# Reading a minibinder interface on a DUF503 domain-containing protein

A phenylalanine in a loop is the landmark of this site on a DUF503 domain-containing protein from unclassified Candidatus Omnitrophota. A 91-residue minibinder meets the site with its second and third helices. Nothing here has been made or tested: structures and binding effects alike are computed.

Target sequence: MIVGVLHVDLHLPFAQSLKDKRSVLKSLKDQLHNRFHIAVAEDDANVKWQRAALGIAALGGDRVTVERCFQQIVEWLDTNRFIELIRVEQEWR

Starting binder: PEYEKNPLYRKYKERIQALAAEFRELVEAVNSEEAKALAEEHTAAVRAILSDLKRDAAEEGVEDDILQGILLVVMQEAGGVLKEIKAVAAQ

Structure prediction before any mutation:
């Protein structure tokens, strides 16, 4: 049994305020929770409204199972119309 | 949804759809390098539409949750077109 963390850096091309960013991120986090069995949190050090970082944690029986889940999440994020993926990184615990 | 009843919803849905039609035609006529410039032009035009919407909503006293609902619809429509343009830019 292992835990993986997916680190995701996002660009929000149309956000014009911190309120816009919060609204987009709330919608995104809700959709992630509805579609996947994961925990999601904002990795916040950047206050820019057009950038966001998320940490997504998944638990699985083995690394291949968690990697498959992360691939499905990345593919879904890539189609999301509110954001652009900048960078994706896996971390293993 | 309640925001669909506000007249700004129809006004700005129509504006973003007209912009989408324009840029979908333009992207058919450009190469990868030209598509990079087109994506920037599209993003600038979308941001101008969002600014106009915020200004109209403020003048008409539209509630914040109604405004945010309309803004998200406009952004979602625009995001689809931007992905199409960027797919050509990546070729």
């Amino acid at each position: 049994m292992i835990v993986g963390v997916l680190h995701v850096d996002l660009h929000l091309p149309f956000a014009q305020s911190l309120k816009d960013k919060r609204s987009v991120l709330k919608s995104l986090k809700d959709q992630l929770h509805n579609r996947f069995h994961i925990a999601v949190a904002e990795d916040d050090a950047n206050v820019k409204w057009q950038r966001a970082a998320l940490g997504i944690a998944a638990l699985g029986g083995d690394r291949v199972t968690v990697e498959r889940c992360f691939q499905q999440i990345v593919e879904w994020l890539d189609t999301n119309r509110f954001i652009e993926l900048i960078r994706v990184e896996q971390e293993w615990r | 949804p309640e925001y669909e009843k506000n007249p700004l919803y129809r006004k700005y849905k129509e504006r973003i759809q007209a912009l989408a039609a324009e840029f979908r035609e333009l992207v058919e006529a450009v190469n990868s390098e030209e598509a990079k410039a087109l994506a920037e032009e599209h993003t600038a035009a979308v941001r101008a539409i969002l600014s106009d919407l915020k200004r109209d909503a403020a003048e008409e006293g539209v509630e914040d949750d109604i405004l945010q609902g309309i803004l998200l619809v406009v952004m979602q429509e625009a995001g689809g077109v931007l992905k199409e343009i960027k797919a050509v830019a990546a070729q």

That phenylalanine is the target's F14. Each variant is compared with the reference, the best design so far.

## L50M

Binder L50, on helix 2, rests against target F14. Is L50M a gain, a loss or neutral for binding?

Result: A predicted gain.

Methionine keeps the F14 contact, while binder H42 now reaches F14 and binder M75 reaches target V24. The flexible, unbranched chain may let its neighbors settle more snugly. L50M becomes the reference.

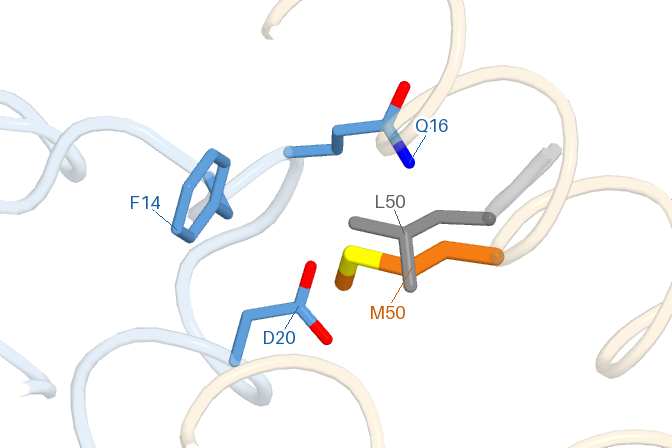
L50M near target F14, Q16 and D20, with the old side chain gray, the new one orange and target residues blue. These views use one predicted model apiece and draw its polar contacts as dashes; only those that persist from model to model count as bonds in the text.

## A78M

Binder A78 touches target F14 from helix 3. Does A78M strengthen, weaken or preserve binding?

Result: Weakens, by this estimate.

Methionine touches the same ring and finds no new partner. The space probably suits a small side chain.

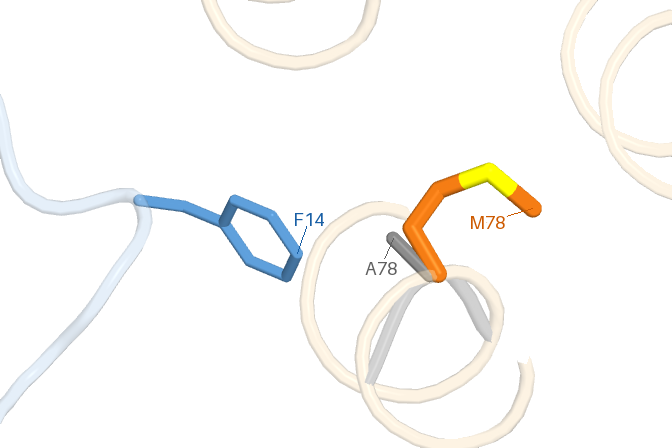
A78M beside target F14.

## K54Y

Binder K54, on helix 2, forms a salt bridge with target D20. How does K54Y compare with the reference?

Result: It probably underperforms the reference by a wide margin.

Tyrosine lies against D20 and hydrogen-bonds to it, but a neutral ring seems a poor substitute for an opposite charge.

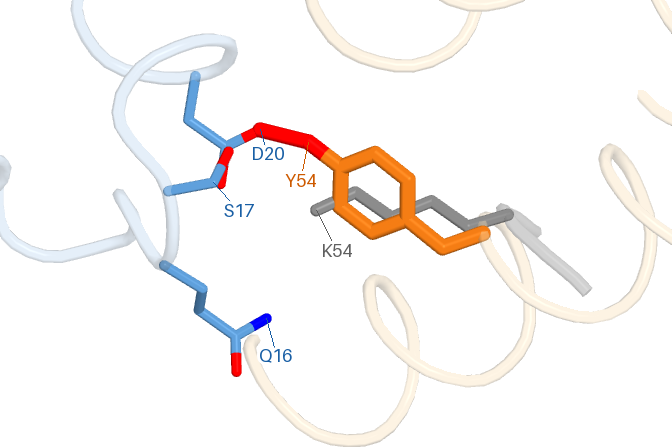
K54Y with target Q16, S17 and D20.

## D64W

Binder D64, on helix 3, lies against target K19 in a salt bridge. Does D64W make a stronger binder, a weaker one or no change?

Result: A weaker binder is predicted.

Tryptophan touches K19 without pairing with its charge, the likely cost. Binder Q68 also shifts from K19 to target S23, and binder H42 leaves F14.

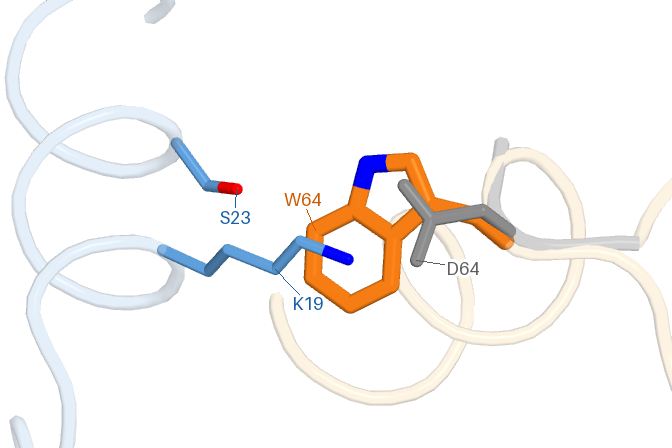
D64W with target K19 and S23.

## M50A

Binder M50 sits against target F14. Would you label M50A a gain, a loss or neutral?

Result: A predicted loss.

Alanine only grazes target Q16. The H42 and M75 contacts that arrived with methionine disappear, and binder M75 meets target D20 instead. Covering F14 from here apparently takes a longer side chain.

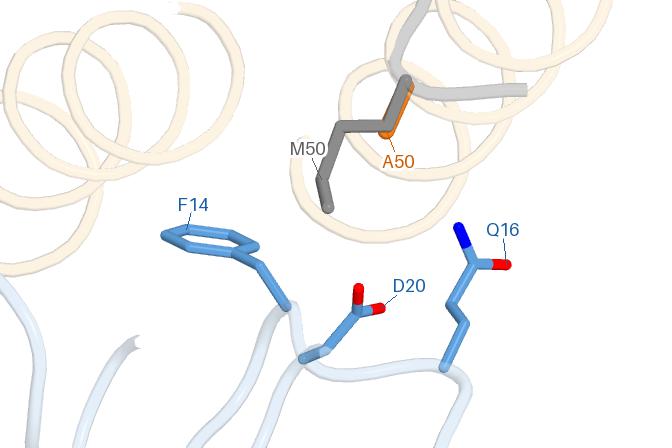
M50A with target F14, Q16 and D20.

## M75R

Binder M75, on helix 3, touches target F14, V24 and F82. What is your estimate for M75R: does it strengthen, weaken or preserve binding?

Result: Weakens greatly, by this estimate.

The variant has no reliable modelled placement on the target. Burying a charge among these nonpolar residues is a plausible cause.

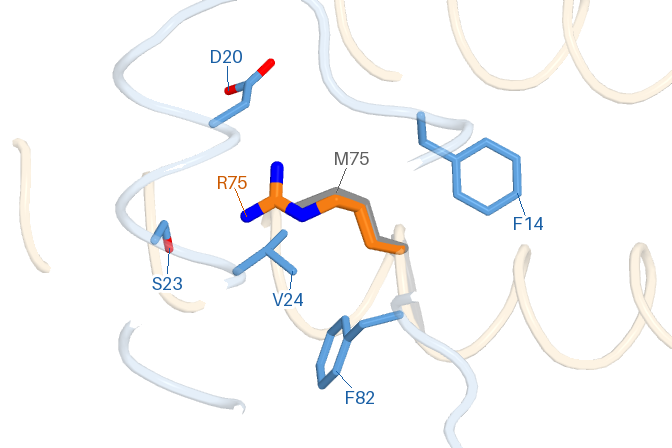
M75R laid onto the earlier design's pose, with target F14, D20, S23, V24 and F82.

## K54R

Binder K54 pairs with target D20. How does K54R fare against the reference?

Result: It probably matches the reference.

Arginine keeps the salt bridge. Binder Q68 gains hydrogen bonds to target D20 and S23, while binder D64 loses its snug contact with K19. Beside K54Y, this suggests that positive charge is what matters. Lysine stays.

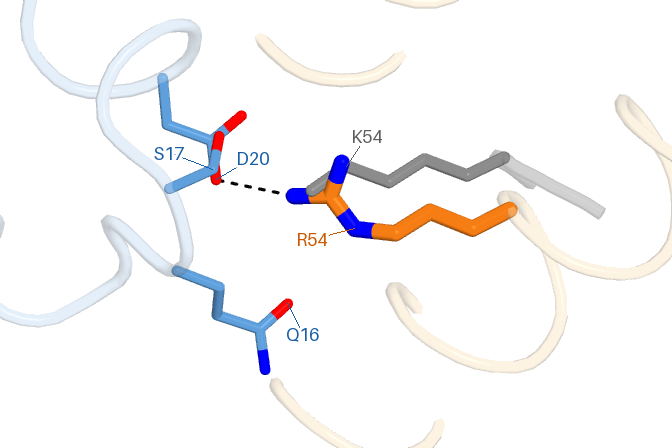
K54R with target Q16, S17 and D20.

## H42I

Binder H42, on helix 2, leans on target F14. Where does H42I belong: stronger binder, weaker binder or no change?

Result: A much weaker binder is predicted.

Isoleucine makes no lasting target contact; binder T43 also loses F14, and M75 loses target F82. A branched side chain may unsettle the packing that histidine's flat ring allows.

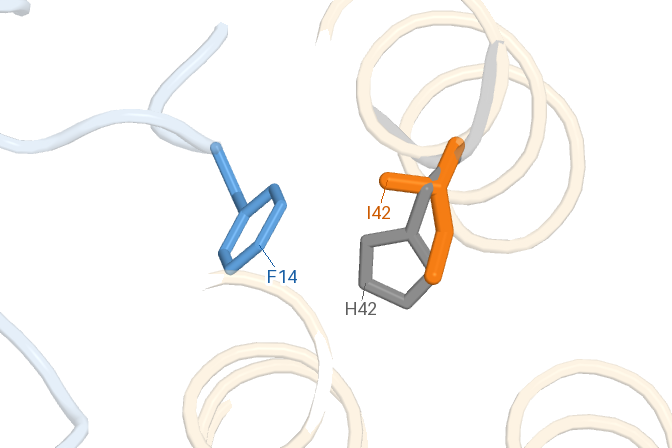
H42I beside target F14.

## R47N

Binder R47, on helix 2, hydrogen-bonds to the backbone of target P13, touches Q16 and bonds to it through its own backbone. Is R47N a gain, a loss or neutral?

Result: Neutral, as predicted here.

Only the backbone bond to Q16 remains, and binder H42 leaves F14. Binder M50 and K54 pick up Q16 and M75 meets D20, perhaps compensating. Arginine stays.

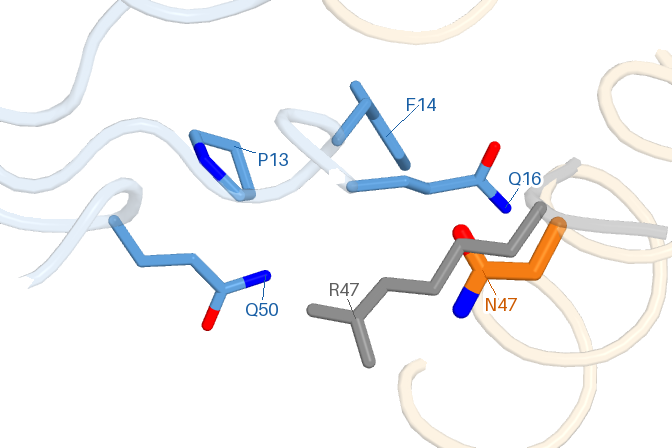
R47N with target P13, F14, Q16 and Q50.

## Q68M

Binder Q68, on helix 3, lies along target K19. Will Q68M strengthen, weaken or preserve binding?

Result: Weakens, by this estimate.

Methionine still touches K19, but binder D64 no longer nestles against it. Glutamine's polar amide may better suit these charged surroundings.

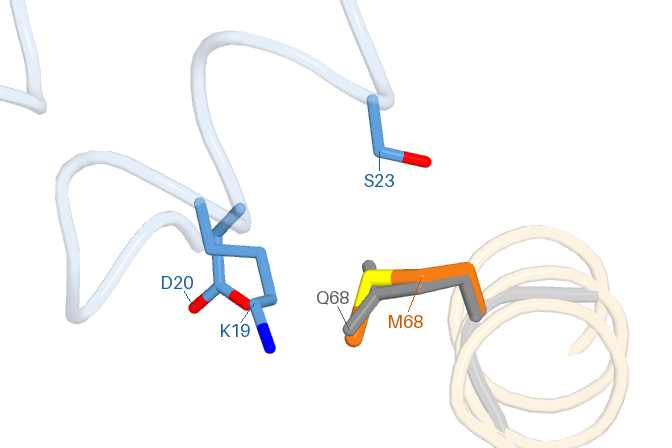
Q68M with target K19, D20 and S23.

## D64N

Binder D64 holds target K19 in a salt bridge. How does D64N measure up?

Result: It probably underperforms the reference.

Asparagine has nearly the same shape but offers K19 only a hydrogen bond, which points to the missing charge as the cause.

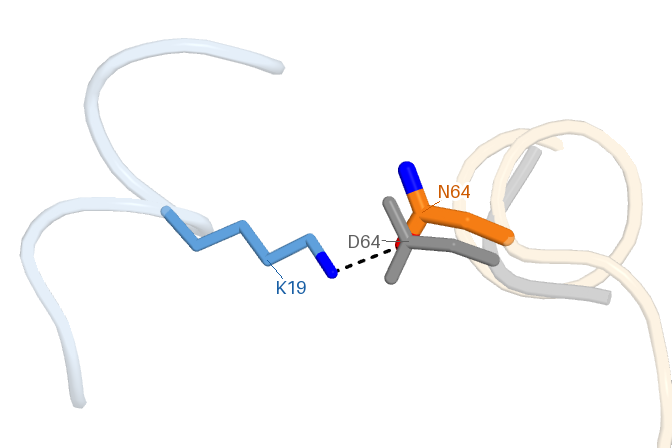
D64N beside target K19.

## A78R

Binder A78 sets its methyl group against target F14. Does A78R give a stronger binder, a weaker one or no change?

Result: A much weaker binder is predicted.

No dependable bound arrangement emerges. As with A78M, bulk probably fits badly, and a buried charge would compound the problem.

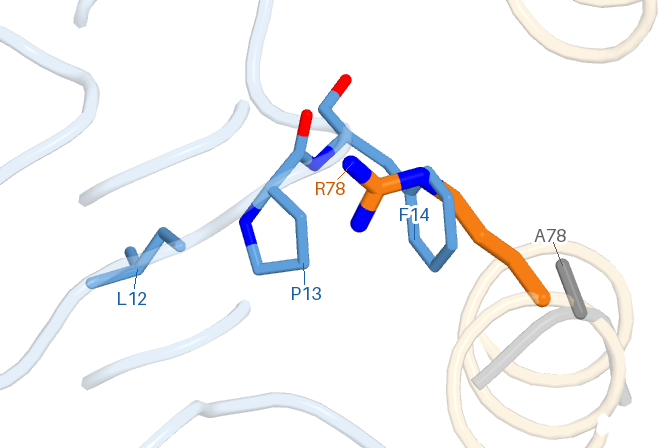
A78R laid onto the earlier design's pose, with target L12, P13 and F14.

## K83D

Binder K83, on helix 3, hydrogen-bonds to the backbones of target D78, N80 and I83 and touches T79 and N80. Is K83D a gain, a loss or neutral?

Result: Predicted to be neutral.

Aspartate gives up those contacts and sits near the like-charged target E84, but forms a salt bridge with target R81. Binder Q76 gains a bond to R81's backbone, Q68 moves to S23, and D64 and M75 lose some packing. Gains and losses may cancel. Lysine stays.

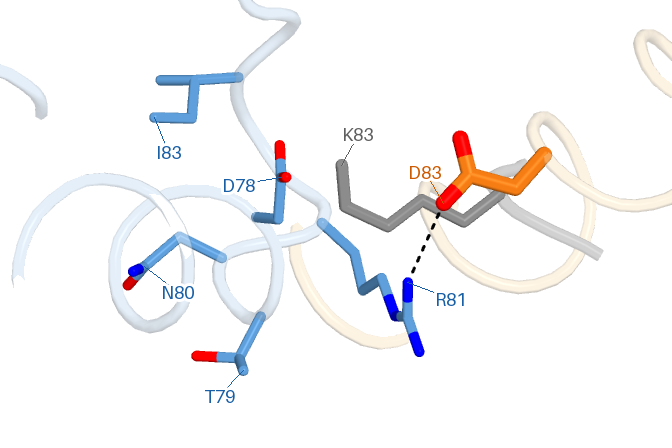
K83D with target D78, T79, N80, R81 and I83.

## Q76D

Binder Q76, on helix 3, rests against target R81 and F82. Do you expect Q76D to strengthen, weaken or preserve binding?

Result: Strengthens, by this estimate.

Aspartate keeps the F82 contact and forms a salt bridge with R81, the likely source of the improvement. L50M/Q76D becomes the reference.

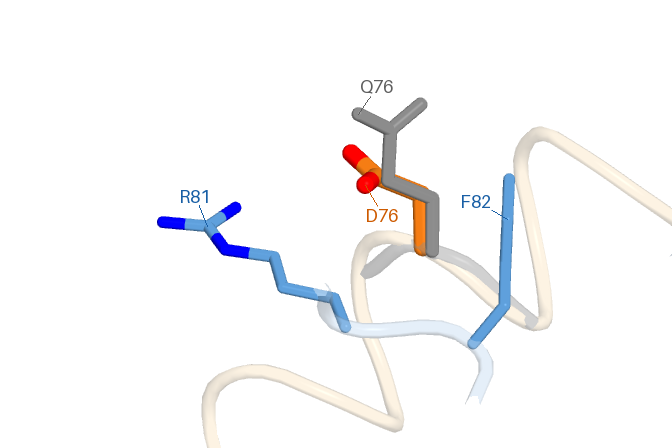
Q76D with target R81 and F82.

## T43R

Binder T43, on helix 2, borders target F14. How does T43R compare with the reference?

Result: It probably underperforms the reference.

Arginine merely brushes target P13 and F14. Compact threonine seems to fit against the ring better than a long, charged chain.

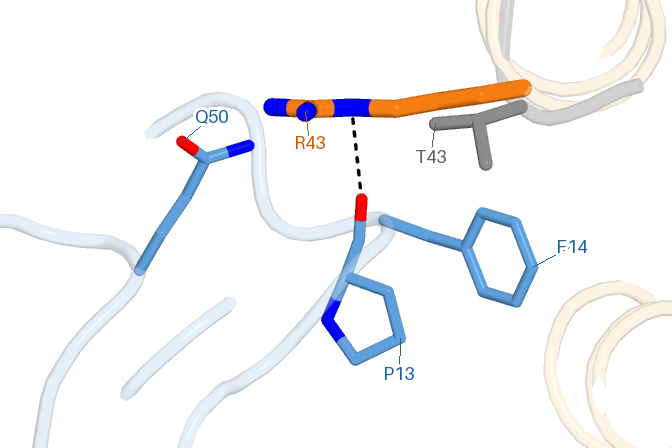
T43R with target P13, F14 and Q50.

## D64E

Binder D64 touches target K19 and pairs with its charge. How would you sort D64E: stronger, weaker or no change?

Result: No change is predicted.

Glutamate preserves both interactions. Together with D64W and D64N, this suggests that negative charge matters more than exact length. Aspartate stays.

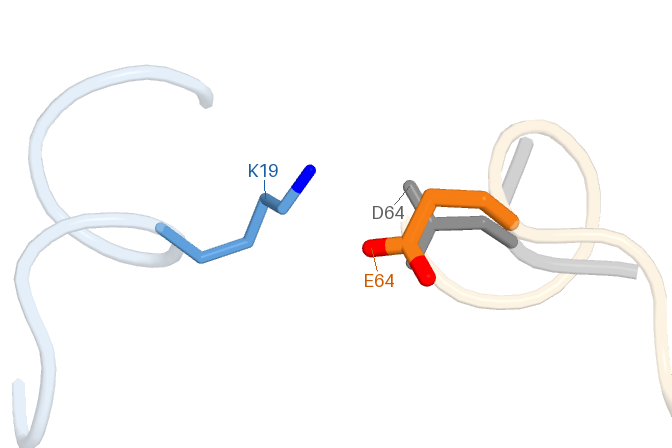
D64E beside target K19.

## K83R

Binder K83 bonds to the backbones of target D78, N80 and I83 and touches T79 and N80. Is K83R a gain, a loss or neutral?

Result: A predicted gain.

Arginine keeps the D78 and N80 backbone bonds, adds a salt bridge with D78 and lies against target R81. Binder D76 gains backbone-mediated bonds with R81, and S51 bonds to Q16, though R47, Q68 and L72 lose some contact. Unlike aspartate, arginine adds a charge pair while still holding the target backbone, which may explain the benefit. K83R is kept.

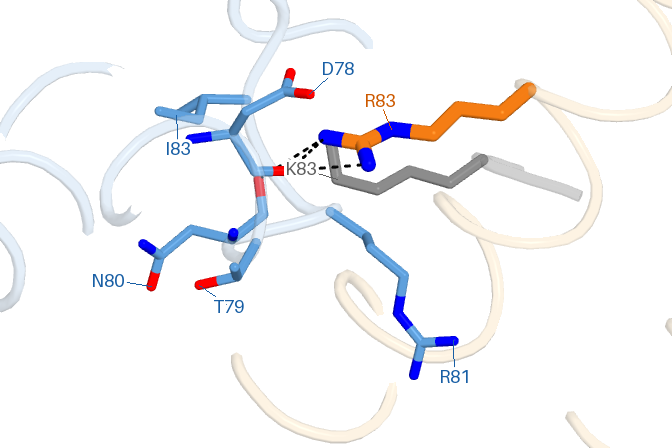
K83R with target D78, T79, N80, R81 and I83.

## The resulting design

The best design overall is L50M/Q76D/K83R. It is predicted to bind far better than the start, and its interface is modelled with confidence.

Final binder: PEYEKNPLYRKYKERIQALAAEFRELVEAVNSEEAKALAEEHTAAVRAIMSDLKRDAAEEGVEDDILQGILLVVMDEAGGVLREIKAVAAQ

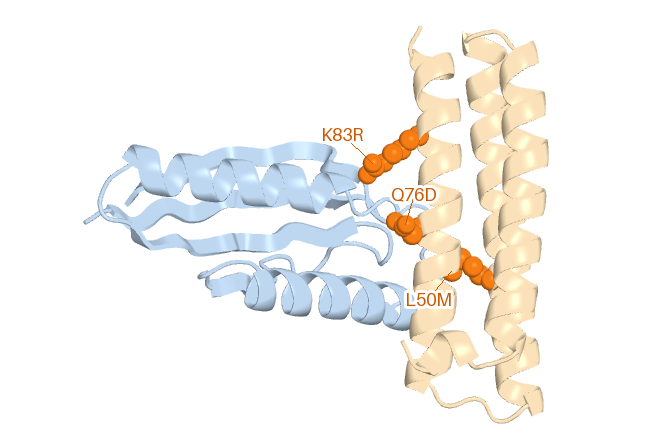
The whole final complex, with the target pale blue, the binder pale orange and the side chains that differ from the start as orange spheres.

## What this target wants

The predictions favor a close-fitting pocket around target F14, lined by binder H42, T43, V46, M50, M75, A78 and L82. They prefer methionine at 50, nonpolar methionine at 75 and small alanine at 78, with histidine at 42 and threonine at 43. V46 and L82 were not varied.

Around that pocket, they favor complementary charges: lysine or arginine at binder 54 for target D20, aspartate or glutamate at 64 for K19, aspartate at 76 for R81, and arginine at 83 for D78 and the nearby backbone. Binder 68 does better with polar glutamine than methionine, while 47 tolerates asparagine.

The predictions argue against arginine at binder 43, 75 or 78, extra bulk at 78, isoleucine at 42, shrinking 50 to alanine, and removing the charge at 54 or 64.